The site on the leucine-responsive regulatory protein, a bacterial transcription regulator, poses a mixed chemical problem. An exposed strand edge offers backbone hydrogen bonds, the helical surface beside it offers nonpolar side chains, and charged residues are scattered over both. A binder has to cover the greasy parts while leaving the polar groups with partners.

Target sequence: MKELDKIDFRILKILQQNARIPMTELAEKVGLSTTPVTERVRRLEREHYISGYHAHLNPHLLGKPLLVFVELKLQSKSGNIFEDFKKEVLKIPQIMECHLVSGEYDYLIKVRLPDMSAYRDMLGNILLQLPAASESRSYVVMEEVKENPVLDLD

Starting binder, a 64-residue minibinder: RRRRASRPVVDFSGPPRLYLEVRSGDREEFLEAMDEFEEVLEEFRRAHEEGDFERFRRWWERFQ

Structure prediction before any mutation:
Amino acid sequence: MKELDKIDFRILKILQQNARIPMTELAEKVGLSTTPVTERVRRLEREHYISGYHAHLNPHLLGKPLLVFVELKLQSKSGNIFEDFKKEVLKIPQIMECHLVSGEYDYLIKVRLPDMSAYRDMLGNILLQLPAASESRSYVVMEEVKENPVLDLD
Amino acid sequence: RRRRASRPVVDFSGPPRLYLEVRSGDREEFLEAMDEFEEVLEEFRRAHEEGDFERFRRWWERFQ
Repeated sequence: MKELDKIDFRILKILQQNARIPMTELAEKVGLSTTPVTERVRRLEREHYISGYHAHLNPHLLGKPLLVFVELKLQSKSGNIFEDFKKEVLKIPQIMECHLVSGEYDYLIKVRLPDMSAYRDMLGNILLQLPAASESRSYVVMEEVKENPVLDLD
Repeated sequence: RRRRASRPVVDFSGPPRLYLEVRSGDREEFLEAMDEFEEVLEEFRRAHEEGDFERFRRWWERFQ
């Protein structure tokens, strides 16, 4: 099993900023010819250091300006309640993130939605159709100060 | 009259903080809470934009 070296980390840093960079330009930036850089990128993909490639969309221009974080508390801690909840969350496309967290509430959920009507429907479905969900607190995002998917590799 | 289990919550112990609290139960209470929350949130956004939370406090006192 081969560990990452300094060139691998530099490739990852560059790709996080511009995944559409041509291999010739990437090679130039890391001081190698194109063939060894291409082989390194393929290895990083094969070994799952690069988990995928995605376009970052502008939700405001695409009619989904409402960003809400929801804390949910489950009524019961026994049985399959967490697995049943997990199955139902995976079916809700508006939920972008769902994390089991430490604290007073059990889950922290991130959703993007077009408006308050959509939020009402989504929250109503969660609270009415998920047997364990007993209460929630919702925090509407007033300003998106920073949302950066780039890992700090320094 | 009992305080509704689902409602907007405004905390004035420091800078005003707003969130929506919802508990499982009455669908009509949930819908009322959502309608209220939308109205309170609009005034809360205005307070942030204008930097005037004292006006928001006075509005909230009349709103209740």

The binder's second strand pairs with the target's edge at S134, S136 and S138, while its first helix lies across the target's M116, Y119, R120, V140 and M142. Every structure here, and every gain, loss or tie, is computed rather than measured.

## Variant 1: R23M

Binder R23, on the pairing strand, lies against the target's E135 and forms a salt bridge with it. What R23M does, basically, is leave predicted binding as it was.

Methionine keeps the contact without the charge. Meanwhile binder R4 pairs with target E135, and binder E21 with target R137, which may make up for the loss. The starting design stays in place.

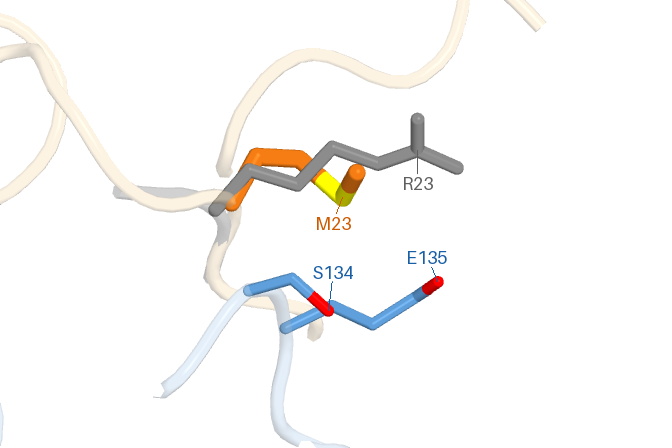
R23M beside target S134 and E135, with the old side chain in gray, the new one in orange and the target's residues in blue. Only one of the repeated predictions is pictured each time, with dashes for its possible hydrogen bonds; only those that persist from model to model count as bonds in the text.

## Variant 2: M34R and F37V

Both positions are on the binder's helix: M34 rests against the target's Y119 and R120, and F37 against M116 and V140. After these replacements, the binder is predicted to hold the target far more loosely than the best design so far does.

The model cannot place this variant with confidence, so its contacts are unknown. Putting a positive charge near target R120 and shrinking a nonpolar side chain could each hurt, but their effects cannot be separated. Neither is kept.

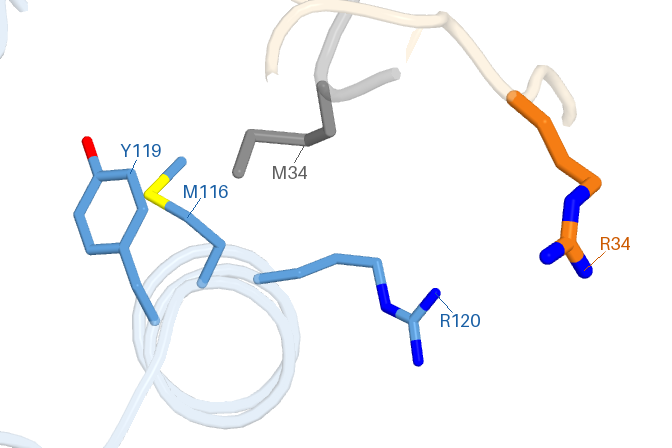
M34R near target M116, Y119 and R120, with the variant laid onto the earlier design's pose.

## Variant 3: E21Q and S24R

Binder E21 sits on the strand, close to the like charge of target E135. S24, in the following loop, touches target S134 and hydrogen bonds to its backbone. Carrying both replacements, the modelled complex appears more stable, and this becomes the best design so far.

Q21 hydrogen bonds to the target's Y105, E135 and R137 and the backbone of S136. R24 keeps the backbone pairing with S134, touches P131, and reaches the backbone of L127, L130 and A133. Removing a repulsion and offering arginine's donors to backbone carbonyls are both plausible gains, though the credit is shared.

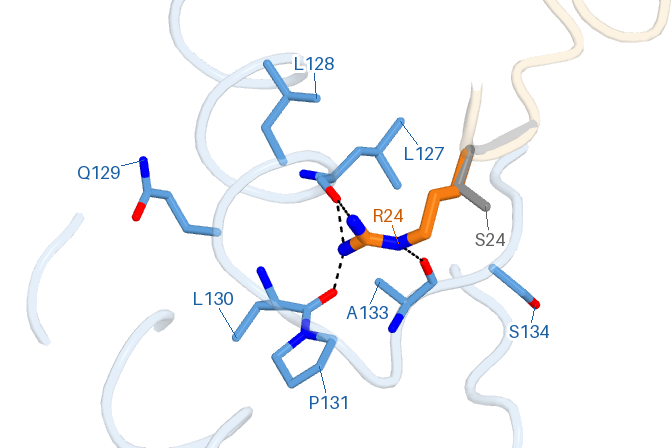
S24R among target L127, L128, L130, P131, A133 and S134.

## Variant 4: H48Y

H48, far along the binder's helix, leans on target M142. Predicted affinity after H48Y is essentially unchanged.

Tyrosine keeps that contact and adds a hydrogen bond to target E143. A bond at the rim of an interface competes with water, which may be why it earns so little. H48 stays.

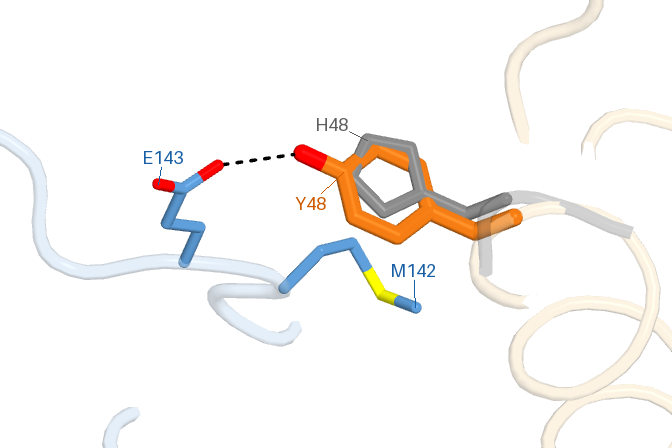
H48Y next to target M142 and E143.

## Variant 5: L18Y and L31E

L18, on the binder's strand, has no lasting contact with the target, and L31, on its helix, only grazes target R120. The expected effect of this pair on affinity is detrimental.

Y18 reaches target M142 and E31 forms a salt bridge with R120. However, binder R24 loses its bonds to the backbone of target L127 and L130, and binder V22 shifts from L127 to L128. The new contacts may come at the expense of the fit elsewhere, with no telling which replacement is responsible. Both are dropped.

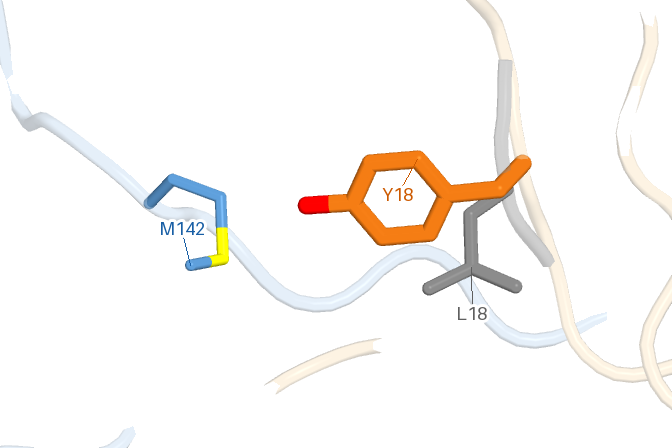
L18Y beside target M142.

## Variant 6: F37Y

Binder F37 covers the target's M116 and V140, and tyrosine adds just a hydroxyl to its ring. That small addition reduces predicted binding.

Y37 keeps both contacts and also touches target Y119, but makes no hydrogen bond to the target. The likely cost is a polar group taken out of water and left unpaired in nonpolar surroundings. F37 stays.

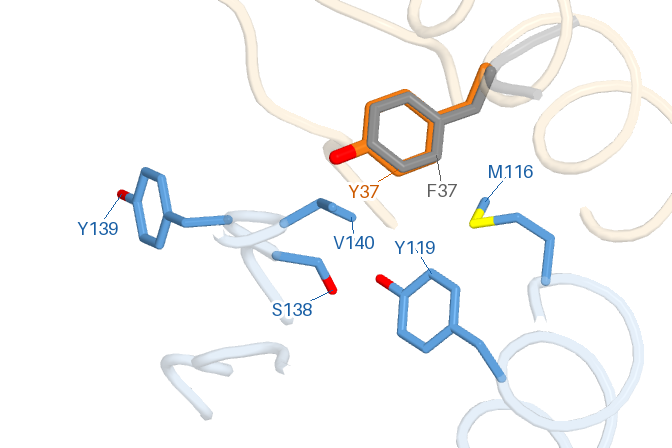
F37Y with target M116, Y119 and V140.

## Variant 7: Y19Q

Y19, on the binder's strand, lies over the target's R137 and Y139. After Y19Q, the binder is expected to hold on about as tightly as the best design so far does.

Q19 touches Y139 and hydrogen bonds to it, while binder Q21 loses its bonds to target Y105, E135 and S136. Neither the ring nor those particular bonds seem essential. The replacement is not carried forward.

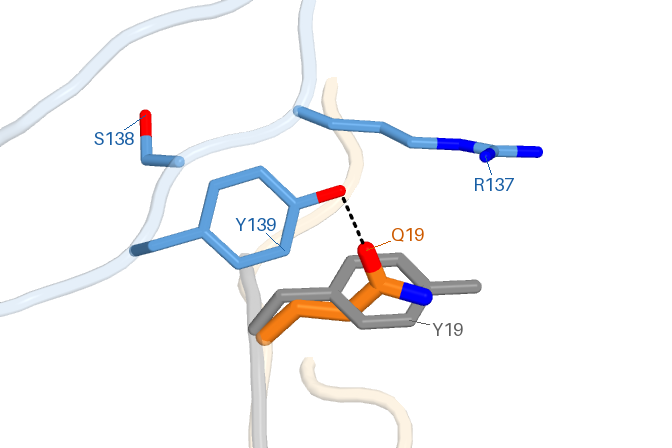
Y19Q over target R137, S138 and Y139.

## Variant 8: Y19F and E38Q

Here binder Y19, over target R137 and Y139, loses its hydroxyl, and helix residue E38, against target M116, loses its charge. The modelled complex appears as stable as the best design so far.

Both new side chains keep their predecessors' contacts, although binder V22 slips off target L127. Similar shapes seem to do similar jobs here, and neither replacement is adopted.

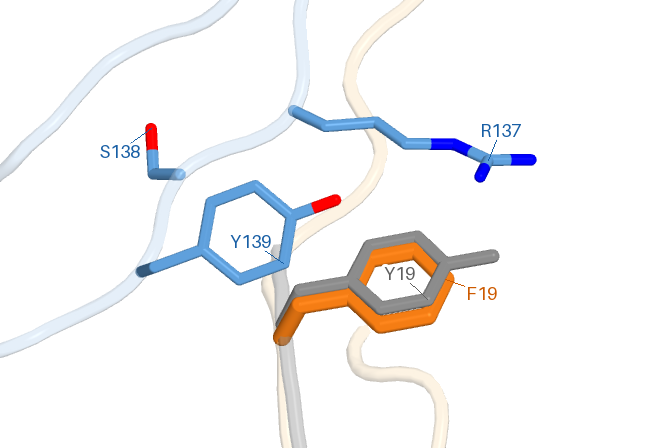
Y19F above target R137, S138 and Y139.

## Variant 9: L41F

L41 sits a helical turn beyond binder F37 and touches the same target residues, M116 and V140. With phenylalanine in its place, predicted affinity goes down.

F41 keeps those contacts and extends to target M142, so the list of contacts does not explain the loss. One possibility is that the rigid ring is too bulky for the helix to settle comfortably. L41 stays.

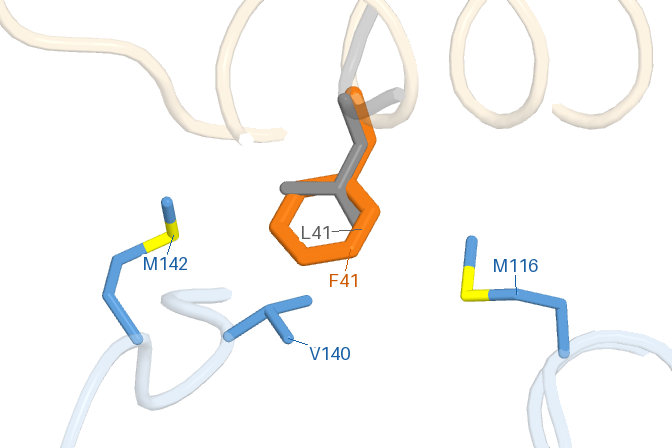
L41F against target M116, V140 and M142.

## Variant 10: F30M

F30, early in the binder's helix, rests on the target's L123 and G124. Affinity after F30M is predicted to stay about the same.

M30 only brushes target L127, but binder M34 moves from target Y119 to L123. A flexible neighbor may be covering what the ring has vacated. The design keeps F30.

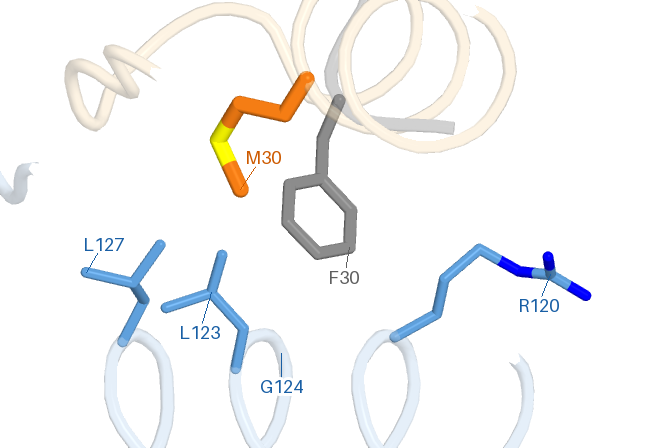
F30M near target R120, L123, G124 and L127.

## Variant 11: L20Y and M34L

Binder L20 pairs its backbone with target S138 and lays its side chain against Y119. From the helix, binder M34 also touches Y119, along with R120. The expected effect of replacing both is strongly detrimental.

Y20 keeps the backbone pairing but now contacts target L123 in place of Y119, while L34 keeps methionine's partners. Binder Q21 loses its bond to E135, and V22 and R24 both let go of L127. A larger ring and a branched neighbor may fit poorly between strand and helix, though neither can be blamed alone. Both are discarded.

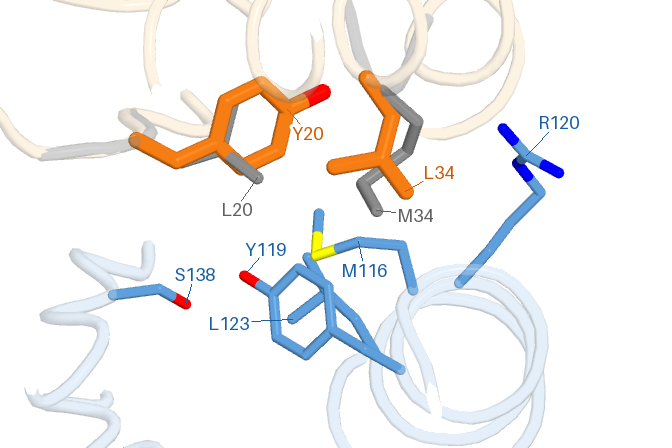
L20Y and M34L around target M116, Y119, R120, L123 and S138.

## Variant 12: L41T

Binder L41, against target M116 and V140, now becomes the smaller, more polar threonine. This leaves predicted binding about where it was.

T41 keeps V140 and gives up M116, with small rearrangements around binder positions 21 to 24. Taken with L41F, this suggests that the position tolerates lost bulk better than added bulk. Leucine remains.

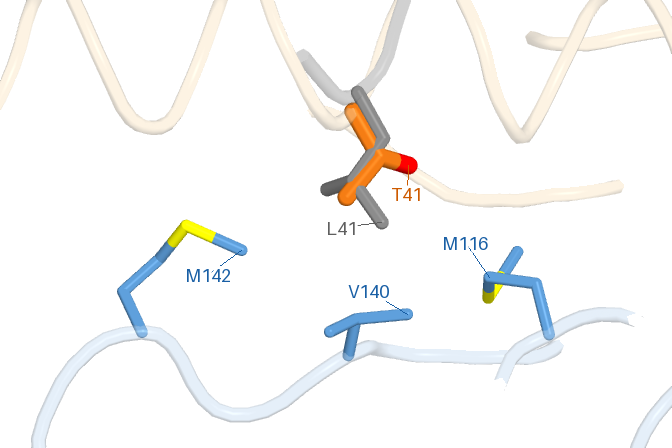
L41T beside target M116, V140 and M142.

## Variant 13: L31D

Binder L31 makes only glancing contact with target R120. After L31D, the binder is predicted to hold the target more tightly, making this the best design so far.

D31 forms a salt bridge and a backbone hydrogen bond with R120. An underused nonpolar side chain has become a partner for a positive charge. Glutamate also made the salt bridge in variant 5, so that loss may reflect either the accompanying L18Y or glutamate's longer reach.

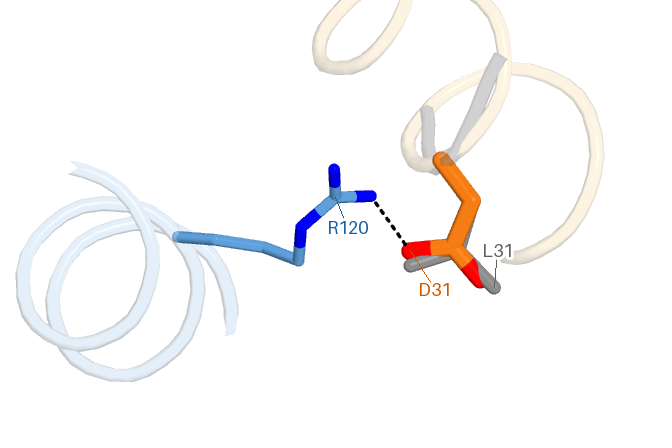
L31D next to target R120.

## Variant 14: Q21H

In the current model, binder Q21 hydrogen bonds to the target's Y105 and R137 and the backbone of S136. Carrying Q21H, the complex is computed to be about as stable as before.

H21 trades those bonds for one to target E135. Both side chains are polar and lack the original glutamate's negative charge, which may matter more than their exact partners. Q21 stays.

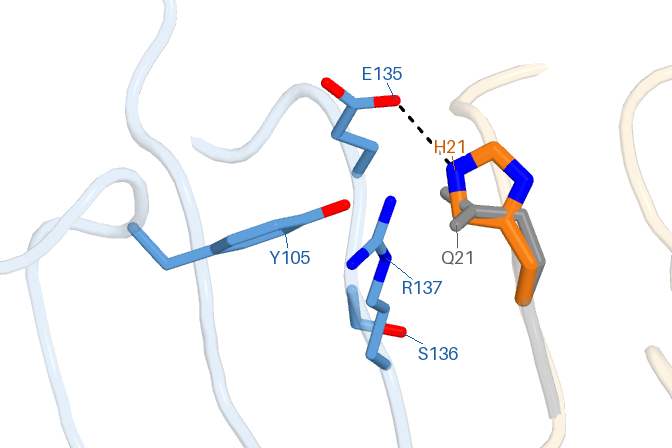
Q21H among target Y105, E135, S136 and R137.

## Variant 15: F30Y and E38S

Binder F30 now lies against target R120, L123 and G124, while E38 touches M116 and forms a salt bridge with R120. With both replaced, predicted affinity is flat.

Y30 keeps the ring's contacts and hydrogen bonds to the backbone of R120 and G124. S38 loses the salt bridge and hardly reaches M116. A gain may be cancelling a loss, or both may be minor. Neither is kept.

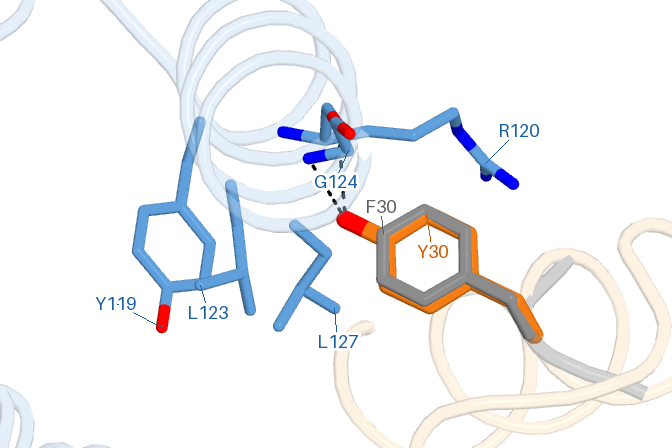
F30Y alongside target Y119, R120, L123, G124 and L127.

## Variant 16: M34F

Binder M34 sits against the target's Y119 and R120. Predicted affinity after M34F is improved, and this becomes the best design so far.

F34 keeps both contacts and adds target M116. Elsewhere, binder V22 and R24 engage L128, R27 hydrogen bonds to N125, and R24 leaves P131. A broad, flat ring probably covers this patch more fully than methionine does. The arginine and leucine tried here came with other replacements, so they offer no clean comparison.

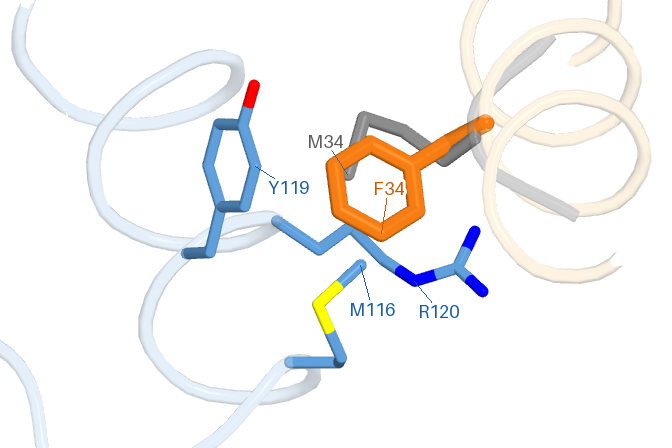
M34F against target M116, Y119 and R120.

## Variant 17: Y19V

Binder Y19, still over target R137 and Y139, becomes valine. No real effect on affinity is expected.

V19 touches both residues despite its size, while binder Q21 loses its bonds to target Y105 and S136. Valine suits strands, and modest cover seems sufficient here. Y19 is retained.

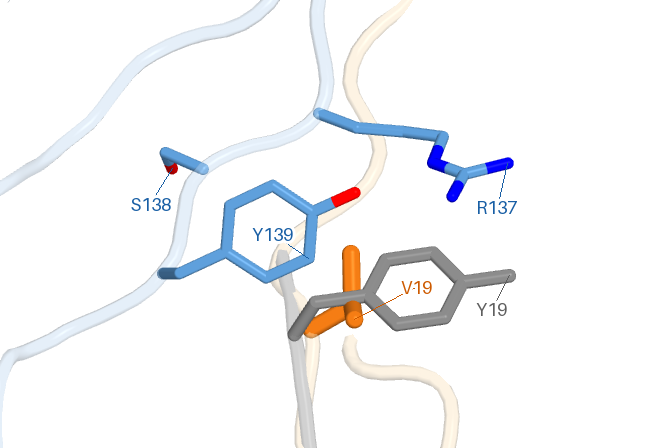
Y19V over target R137, S138 and Y139.

## Variant 18: Y19V and F44Y

The same replacement over target R137 and Y139 is joined by one at binder F44, a helix residue resting on target M142. Together they leave predicted binding much as it was.

Both positions keep their contacts, and binder Q21 loses its bonds to Y105, S136 and R137. Since Y19V alone is neutral, the added hydroxyl at 44 appears to matter little. Neither replacement is kept.

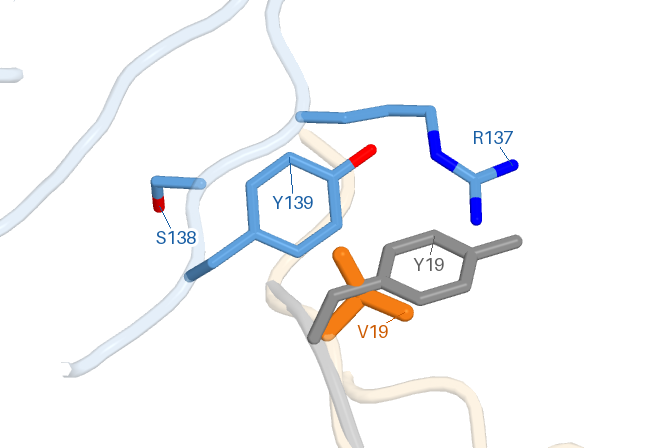
Y19V in the paired variant, with target R137, S138 and Y139.

## What the target wants

The best design overall is variant 16, carrying E21Q, S24R, L31D and M34F. It is predicted to bind far more strongly than the start, with a confidently modelled interface.

Final sequence: RRRRASRPVVDFSGPPRLYLQVRRGDREEFDEAFDEFEEVLEEFRRAHEEGDFERFRRWWERFQ

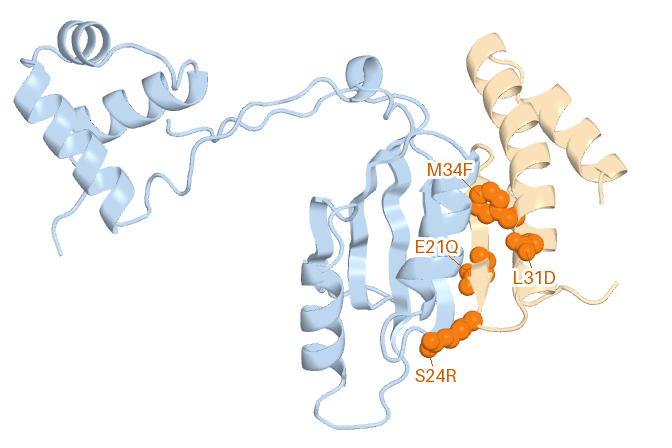
The final complex, with the target in pale blue, the binder in pale orange and the side chains that differ from the start as orange spheres.

The predictions favor a binder that pairs with the target's strand edge through positions 20, 22 and 24 and covers the neighboring nonpolar patch with its helix. Phenylalanine is favored at 34 and 37, against target M116, Y119 and V140, with leucine or the smaller threonine at 41. Target R120 suits an acidic partner, particularly aspartate at 31, joined in the final model by binder D35 and E38. An uncharged polar residue at 21 and an arginine at 24 that reaches the target's backbone are favored as a pair. Positions 19, 23, 30, 38, 44 and 48 tolerate the alternatives tried.

The predictions argue against a hydroxyl on the ring at 37, a bulky ring at 41, and the combinations M34R with F37V, L20Y with M34L, and L18Y with L31E. Extra contacts alone are a poor guide: what seems to count is a side chain whose size and polarity match the surface it meets.